Engineer: The target is a DUF3168 domain-containing protein from Caudoviricetes.

Target sequence: MATILESIGDYLVTNSQGTLGTSIFLGTLPESPDACVAVYENSGSSPAFTMGAGGIRIDYPMIQIICRAGREDYPTARDKADTIRILLASVLETTVSGVHIMRIEPMGSVNQLGVDPKYRPLISVNFRCLVRM

Starting minibinder: SEDDPNYRDVEQFIEWLSALADEAKEDGNEEWFKKDLPFLARILEEYAEENPGADVTEAREKLRELMA

Co-folded model of the target and the binder:
Amino acid sequence: MATILESIGDYLVTNSQGTLGTSIFLGTLPESPDACVAVYENSGSSPAFTMGAGGIRIDYPMIQIICRAGREDYPTARDKADTIRILLASVLETTVSGVHIMRIEPMGSVNQLGVDPKYRPLISVNFRCLVRM
Amino acid sequence: SEDDPNYRDVEQFIEWLSALADEAKEDGNEEWFKKDLPFLARILEEYAEENPGADVTEAREKLRELMA
């Protein structure tokens, strides 16, 4: 069974946002390529819930997506972040890689994180997911 | 009765739901929490369907109150 992190990554691939291991990375932000998307799972504030004899399990995982672009190319990073925000906000009752995602809520607007040591812009967007496991 | 597994399941669901609602209110997130409520209501109805003897009336009422 895939994790929520793997499920989000697969959804991005299916929706033409990149390729896992090449331009979309799970849990890491590599040195190359300059332009890429990194997906992180953050600690959720809400506990998982199980109802009945293990037949119904609900979780609220939190996801952070970092969009990086080439040196000084803020518009590309911002456009990518906006696109992903809209894409994930449209998820409704979708099963991806065996994970049933009931809904995804973007947490506020996109956040400008500044640039890294190579002057590559970093844009963050955060999500709270309602997931049935 | 409190010894009934279905009663405990439903009581725990209400407690969890109340905690989520309180957290959403404290964090200023009530509007998007309300978007979750129809999905949580469906989960409760799935439970009721799988457990025909379960009394889910109080949980349904709690969800209705939160959706209002």

Analyst: Every structure and outcome here is a model's prediction, and no binding has been measured.

Engineer: In the binder's second helix, Lys35 lies against the target's Arg103 and forms a salt bridge with Glu105. What does K35P do?

Analyst: Predicted affinity falls. Proline still touches Arg103 but loses the bridge, and it probably strains the helix.

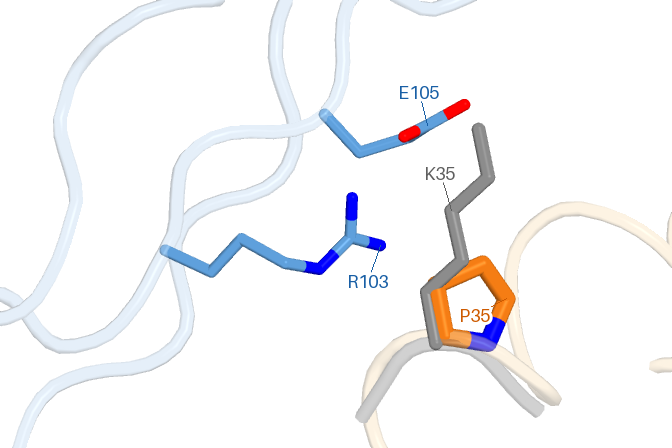
K35P beside target Arg103 and Glu105, with the old side chain gray, the new one orange and target residues blue. In every panel, a dashed line is a polar contact in that particular model; the text counts only contacts that most of the models share.

Engineer: What about R8L, in the first helix, where Arg8 has no lasting target contact?

Analyst: It scores far below the start. Leu8 meets the target's Phe49 and makes backbone hydrogen bonds to Thr50 and Gly52, but binder Glu23 and Trp32 lose theirs to target Ser46 and Arg103. The binder seems to shift unfavorably.

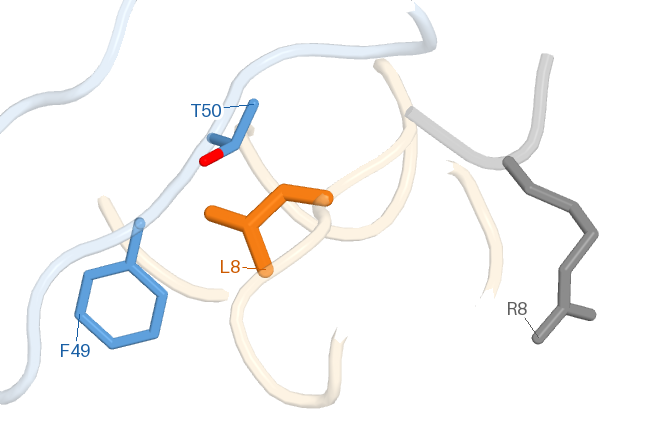
R8L near target Phe49 and Thr50, with the old binder overlaid on the new pose.

Engineer: And R8L with N29D? Asn29 has no lasting contact either.

Analyst: Predicted affinity again drops sharply. Leu8 bonds to the target's Gly52 backbone, Asp29 stays unengaged, and first-helix contacts with target Ser46, Phe49 and Met51 are lost. R8L alone was already costly, so Asp29 need not be responsible.

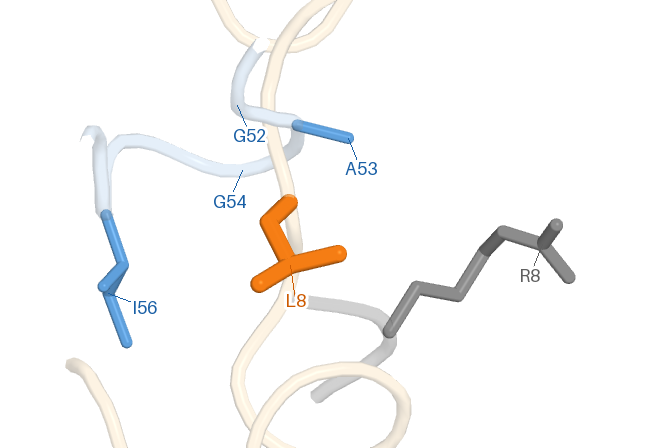
R8L near target Gly52, Ala53, Gly54 and Ile56, with the old binder overlaid on the new pose.

Engineer: Phe39, in the second helix, rests on the target's Leu92, Glu93, Met102, Arg103 and Leu130. How does F39L fare?

Analyst: Predicted affinity rises, making this the best design so far. Leucine keeps all those neighbors, and binder Asp9 gains a hydrogen bond to the target's Gly52 backbone. The smaller, flexible side chain may fit this largely nonpolar patch more comfortably.

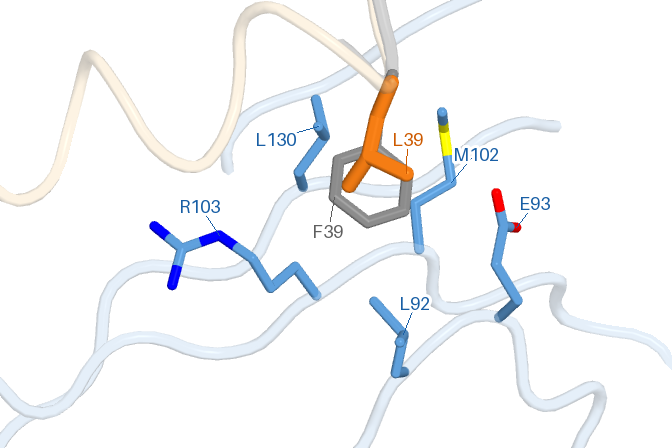
F39L among target Leu92, Glu93, Met102, Arg103 and Leu130.

Engineer: Keeping Leu39, what about V10A? Val10 only grazes the target's Met51.

Analyst: That design is less likely to bind, by the model. Alanine also grazes Met51, while binder Asp9 loses it and small contacts appear elsewhere. These shifts offer no clear explanation.

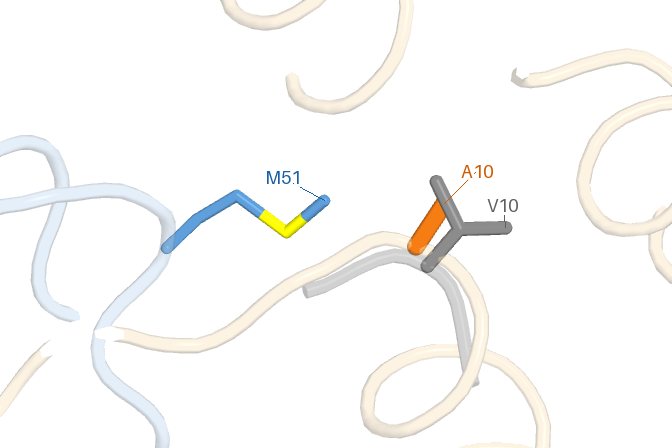
V10A near target Met51.

Engineer: Next is F33N with E50I. Phe33 just brushes the target's Tyr60, and Glu50 its Ile56.

Analyst: Predicted affinity decreases greatly. Ile50 settles against Ile56, but Asn33 has no steady partner, and binder Trp32 loses its hold on target Arg103, Glu105 and Met107. Phe33 may help position Trp32, though the edits' effects cannot be separated.

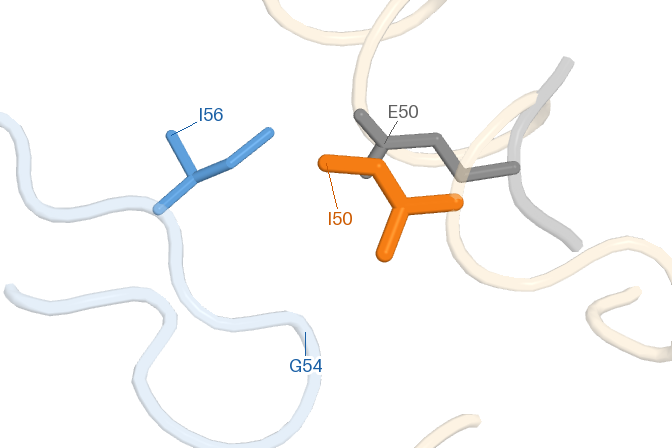
E50I near target Gly54 and Ile56.

Engineer: Phe13, in the first helix, covers the target's Phe49 and Met51. What happens with F13H?

Analyst: It scores below the best design so far. Histidine retains only Met51, and binder Gln12 also lets go of Phe49. A smaller, more polar ring probably covers this hydrophobic surface less well.

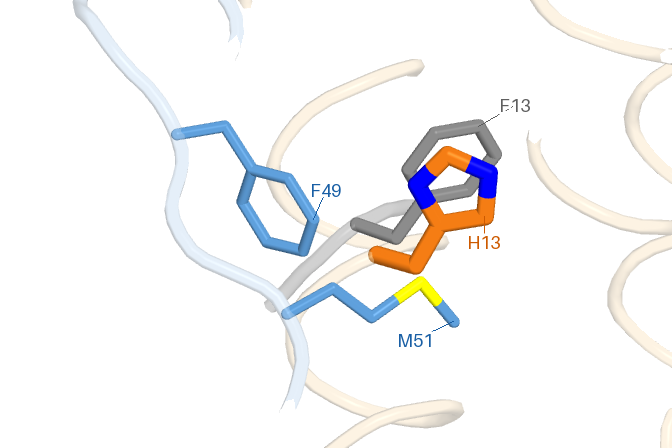
F13H beside target Phe49 and Met51.

Engineer: How about W16Y with R42E? Trp16 touches the target's Phe49, Ile58 and Tyr60, and Arg42 forms a salt bridge with its Glu93.

Analyst: Predicted affinity increases, and both edits carry forward. Tyr16 lies against Pro47 and Phe49 and hydrogen-bonds to the Pro47 backbone, while Glu42 faces the like charge of Glu93. Tyrosine's fit against the loop could outweigh that repulsion, but neither edit appears alone.

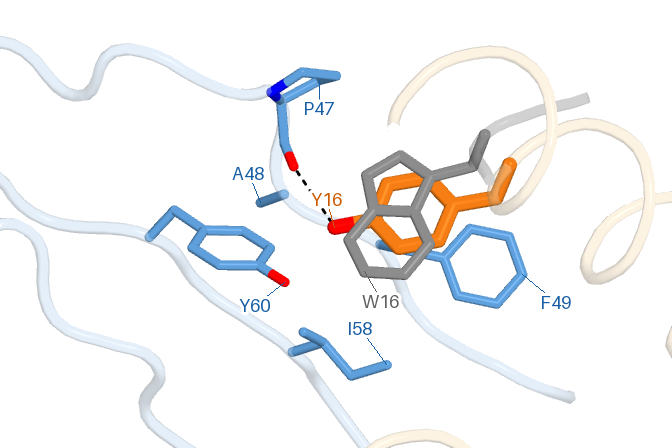
W16Y among target Pro47, Ala48, Phe49, Ile58 and Tyr60.

Engineer: From there, what do L20Y and L40F do? Leu20 contacts the target's Tyr60, and Leu40 its Ile58.

Analyst: The design is far less likely to bind, by the model, which cannot place it reliably. Either larger ring, or both, may crowd the interface.

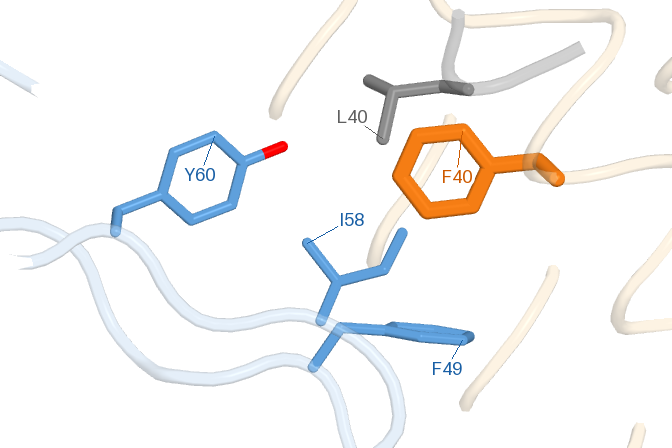
L40F near target Phe49, Ile58 and Tyr60.

Engineer: Asp36, in the second helix, hydrogen-bonds to the target's Tyr60, touches Leu130 and forms salt bridges with Arg103 and Arg128. What about D36N?

Analyst: Predicted affinity falls steeply, and the binder's position becomes uncertain. Asparagine is similar in size but neutral, suggesting that the arginines need a negative partner.

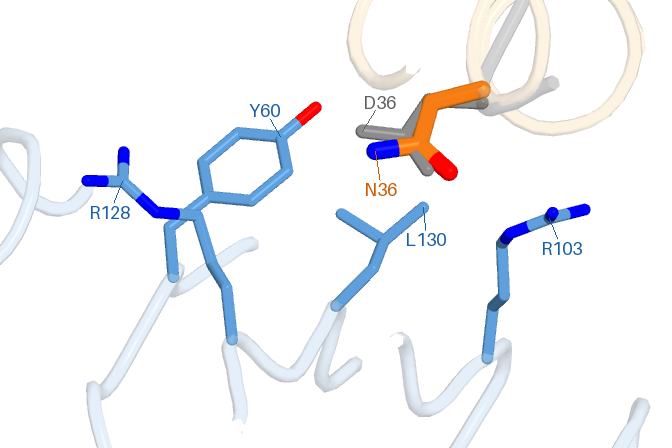
D36N among target Tyr60, Arg103, Arg128 and Leu130.

Engineer: And E46M? Glu46, further along that helix, touches the target's Ile56 and forms a salt bridge with Arg132.

Analyst: It scores above the best design so far and replaces it. Methionine lies against both Ile56 and Arg132. Covering isoleucine and the arginine's hydrocarbon stem is plausibly worth more than the salt bridge.

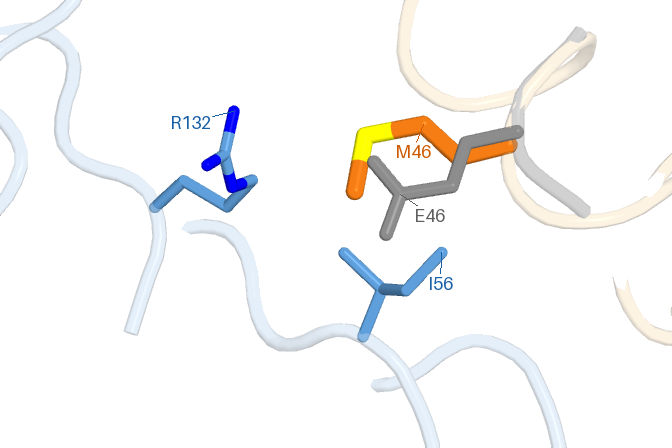
E46M beside target Ile56 and Arg132.

Engineer: With Met46 kept, what does K35E do? Lys35 still pairs with the target's Glu105, close to the positive Arg103.

Analyst: Predicted affinity decreases sharply. Glu35 forms a bridge to Arg103 instead, and binder Trp32 loses target Arg128. Both replacements at 35 give up the Glu105 bridge, so that pairing appears to matter.

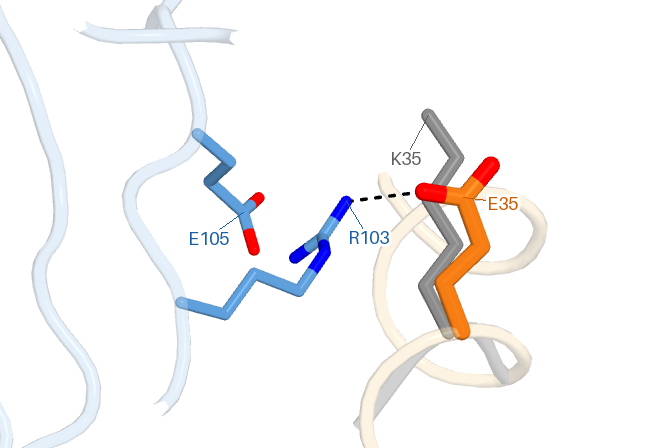
K35E beside target Arg103 and Glu105.

Engineer: What about Y16A with D36P? Tyr16 holds the target's Pro47 and Phe49, and Asp36 its Tyr60, Arg103, Arg128 and Leu130.

Analyst: The pair scores far lower, with no dependable binding mode. It removes a ring and a key charge and puts proline in a helix, any of which could hurt.

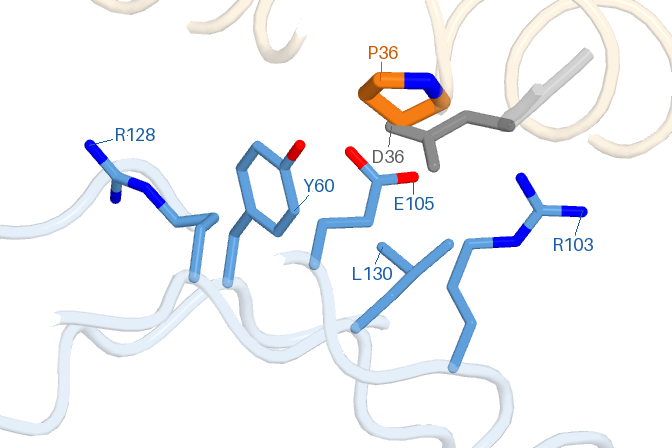
D36P among target Tyr60, Arg103, Glu105, Arg128 and Leu130.

Engineer: And D36E alone, at that same site between the target's arginines?

Analyst: Predicted affinity falls a long way, and the model again finds no convincing placement. Glutamate keeps the charge but is longer. Taken with D36N, this suggests the site needs both aspartate's charge and its short reach.

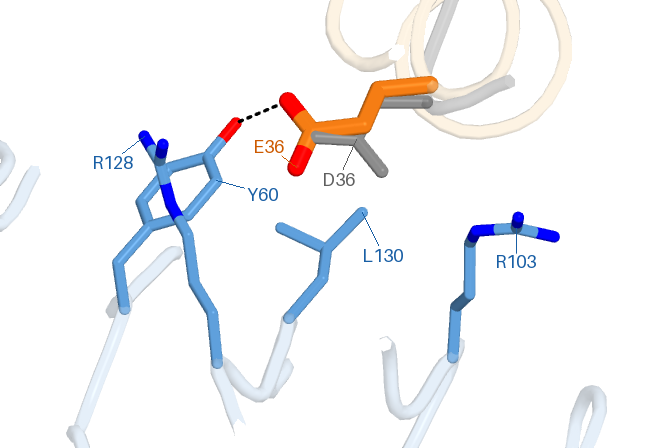
D36E among target Tyr60, Arg103, Arg128 and Leu130.

Engineer: Next is W32Y with Y47D. Trp32 hydrogen-bonds to the target's Arg103 and Glu105 and lies against Glu105, Met107 and Arg128. Tyr47 rests on its Met51.

Analyst: By the model, binding is less likely. Tyr32 keeps the backbone bond to Arg103 but loses Arg128 and the Glu105 hydrogen bond. Asp47 touches Ile56 instead of Met51, and binder Tyr16 loses its bond to target Pro47. Reduced aromatic coverage at either site could contribute.

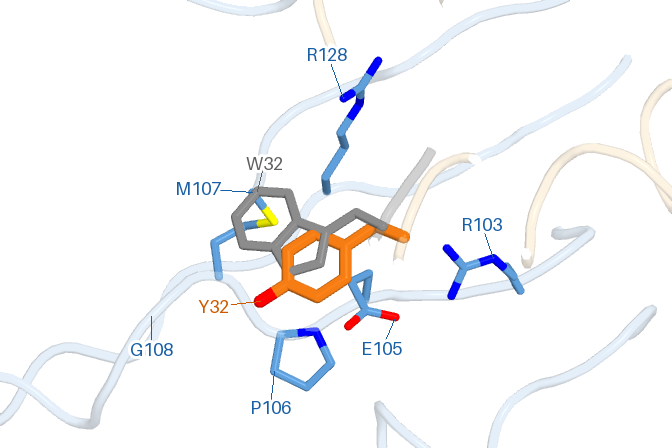
W32Y near target Arg103, Glu105, Met107 and Arg128.

Engineer: Glu42 sits near the target's Glu93. How does E42K turn out?

Analyst: Predicted affinity decreases. Lysine forms a salt bridge with Glu93, while binder Ile43 loses target Ile56 and other contacts are gained. The contacts leave the decline unexplained, but pairing with Glu93 evidently guarantees no benefit.

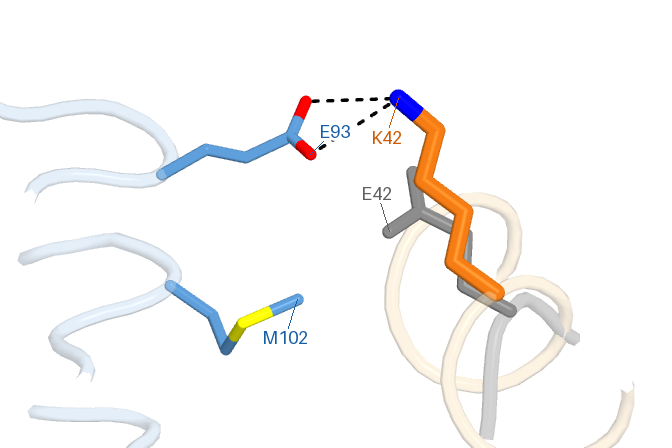
E42K near target Glu93 and Met102.

Engineer: What about L40I, where Leu40 meets the target's Ile58?

Analyst: It scores far below the best design so far, and its docking is unreliable. Isoleucine branches nearer the backbone, which may spoil the fit or the helix. With the design containing Phe40, it hints that hydrophobicity alone is insufficient here.

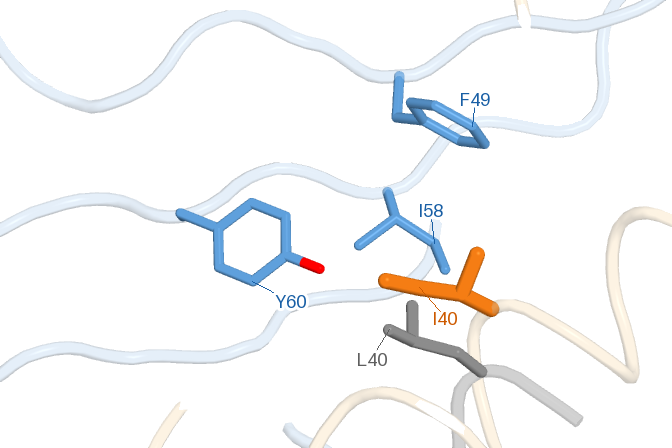
L40I near target Phe49, Ile58 and Tyr60.

Engineer: And Y47K, at the tyrosine resting on the target's Met51?

Analyst: Predicted affinity falls heavily, leaving no trustworthy pose. A charged, flexible chain probably cannot replace the ring's cover over methionine, consistent with the decline in the design containing Asp47.

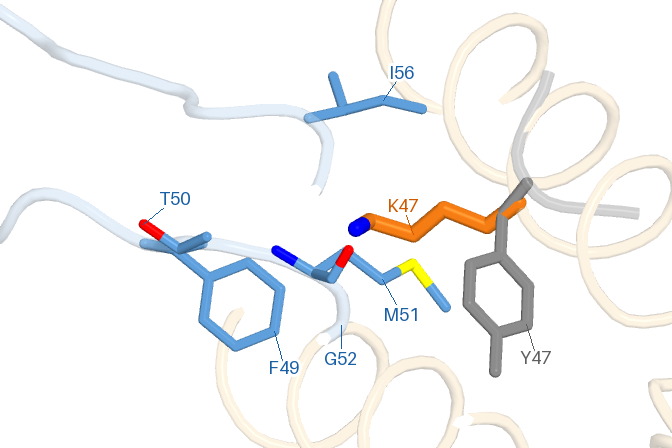
Y47K near target Phe49, Met51 and Ile56, with the variant overlaid on the earlier design's pose.

Engineer: Glu50 only skims the target's Ile56. What does E50K do?

Analyst: Predicted affinity is essentially unchanged, so the edit is not kept. Lysine also skims Ile56, and binder Leu44 picks up target Met51. Charge seems to matter little at this edge position.

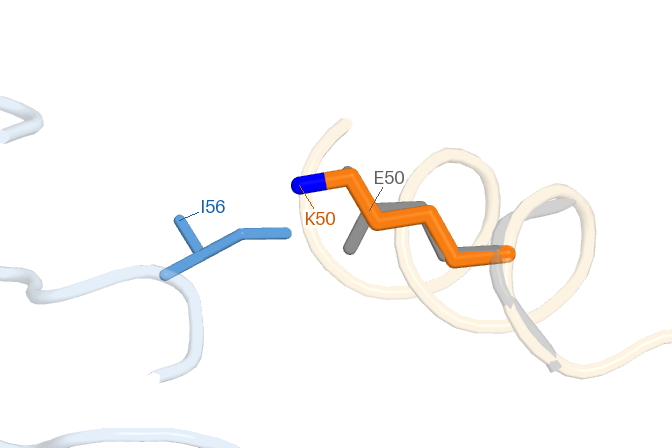
E50K near target Ile56.

Engineer: Which design is best overall?

Analyst: The one carrying W16Y, F39L, R42E and E46M. It scores far above the start, and its interface is predicted with confidence.

Final sequence: SEDDPNYRDVEQFIEYLSALADEAKEDGNEEWFKKDLPLLAEILEMYAEENPGADVTEAREKLRELMA

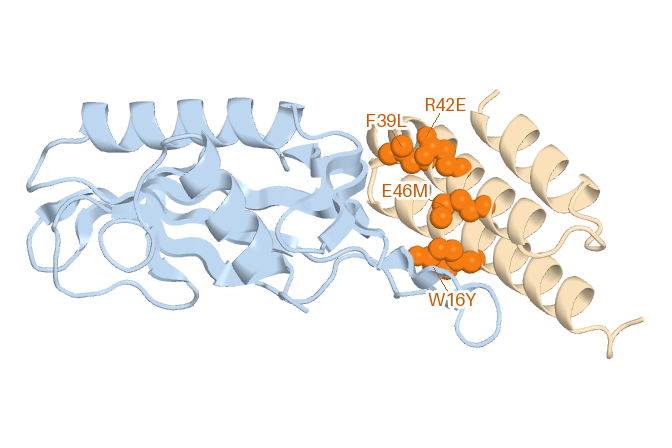
The final complex, with the target pale blue, the binder pale orange and side chains that differ from the start as orange spheres.

Engineer: So what does this target want from a binder?

Analyst: The predictions favor nonpolar coverage of its strands, together with precisely placed charges. On the first helix, that means Phe13 over target Phe49 and Met51, Tyr16 against Pro47 and Phe49, and Leu20 on Tyr60. On the second, it means Trp32 by target Met107, Leu39 by Leu92, Met102 and Leu130, Leu40 and Ile43 by Ile58, Met46 by Ile56 and Arg132, and Tyr47 on Met51.

Among charges, they favor the short, negative Asp36 against target Arg103 and Arg128, and the positive Lys35 against Glu105. Salt bridges to Glu93 and Arg132 look dispensable.

They disfavor replacing Asp36, Lys35 or Leu40, putting polar or charged groups in place of Phe13 or Tyr47, and adding proline to the second helix. Even binder residues with little target contact, such as Arg8 and Val10, are not automatically safe to change.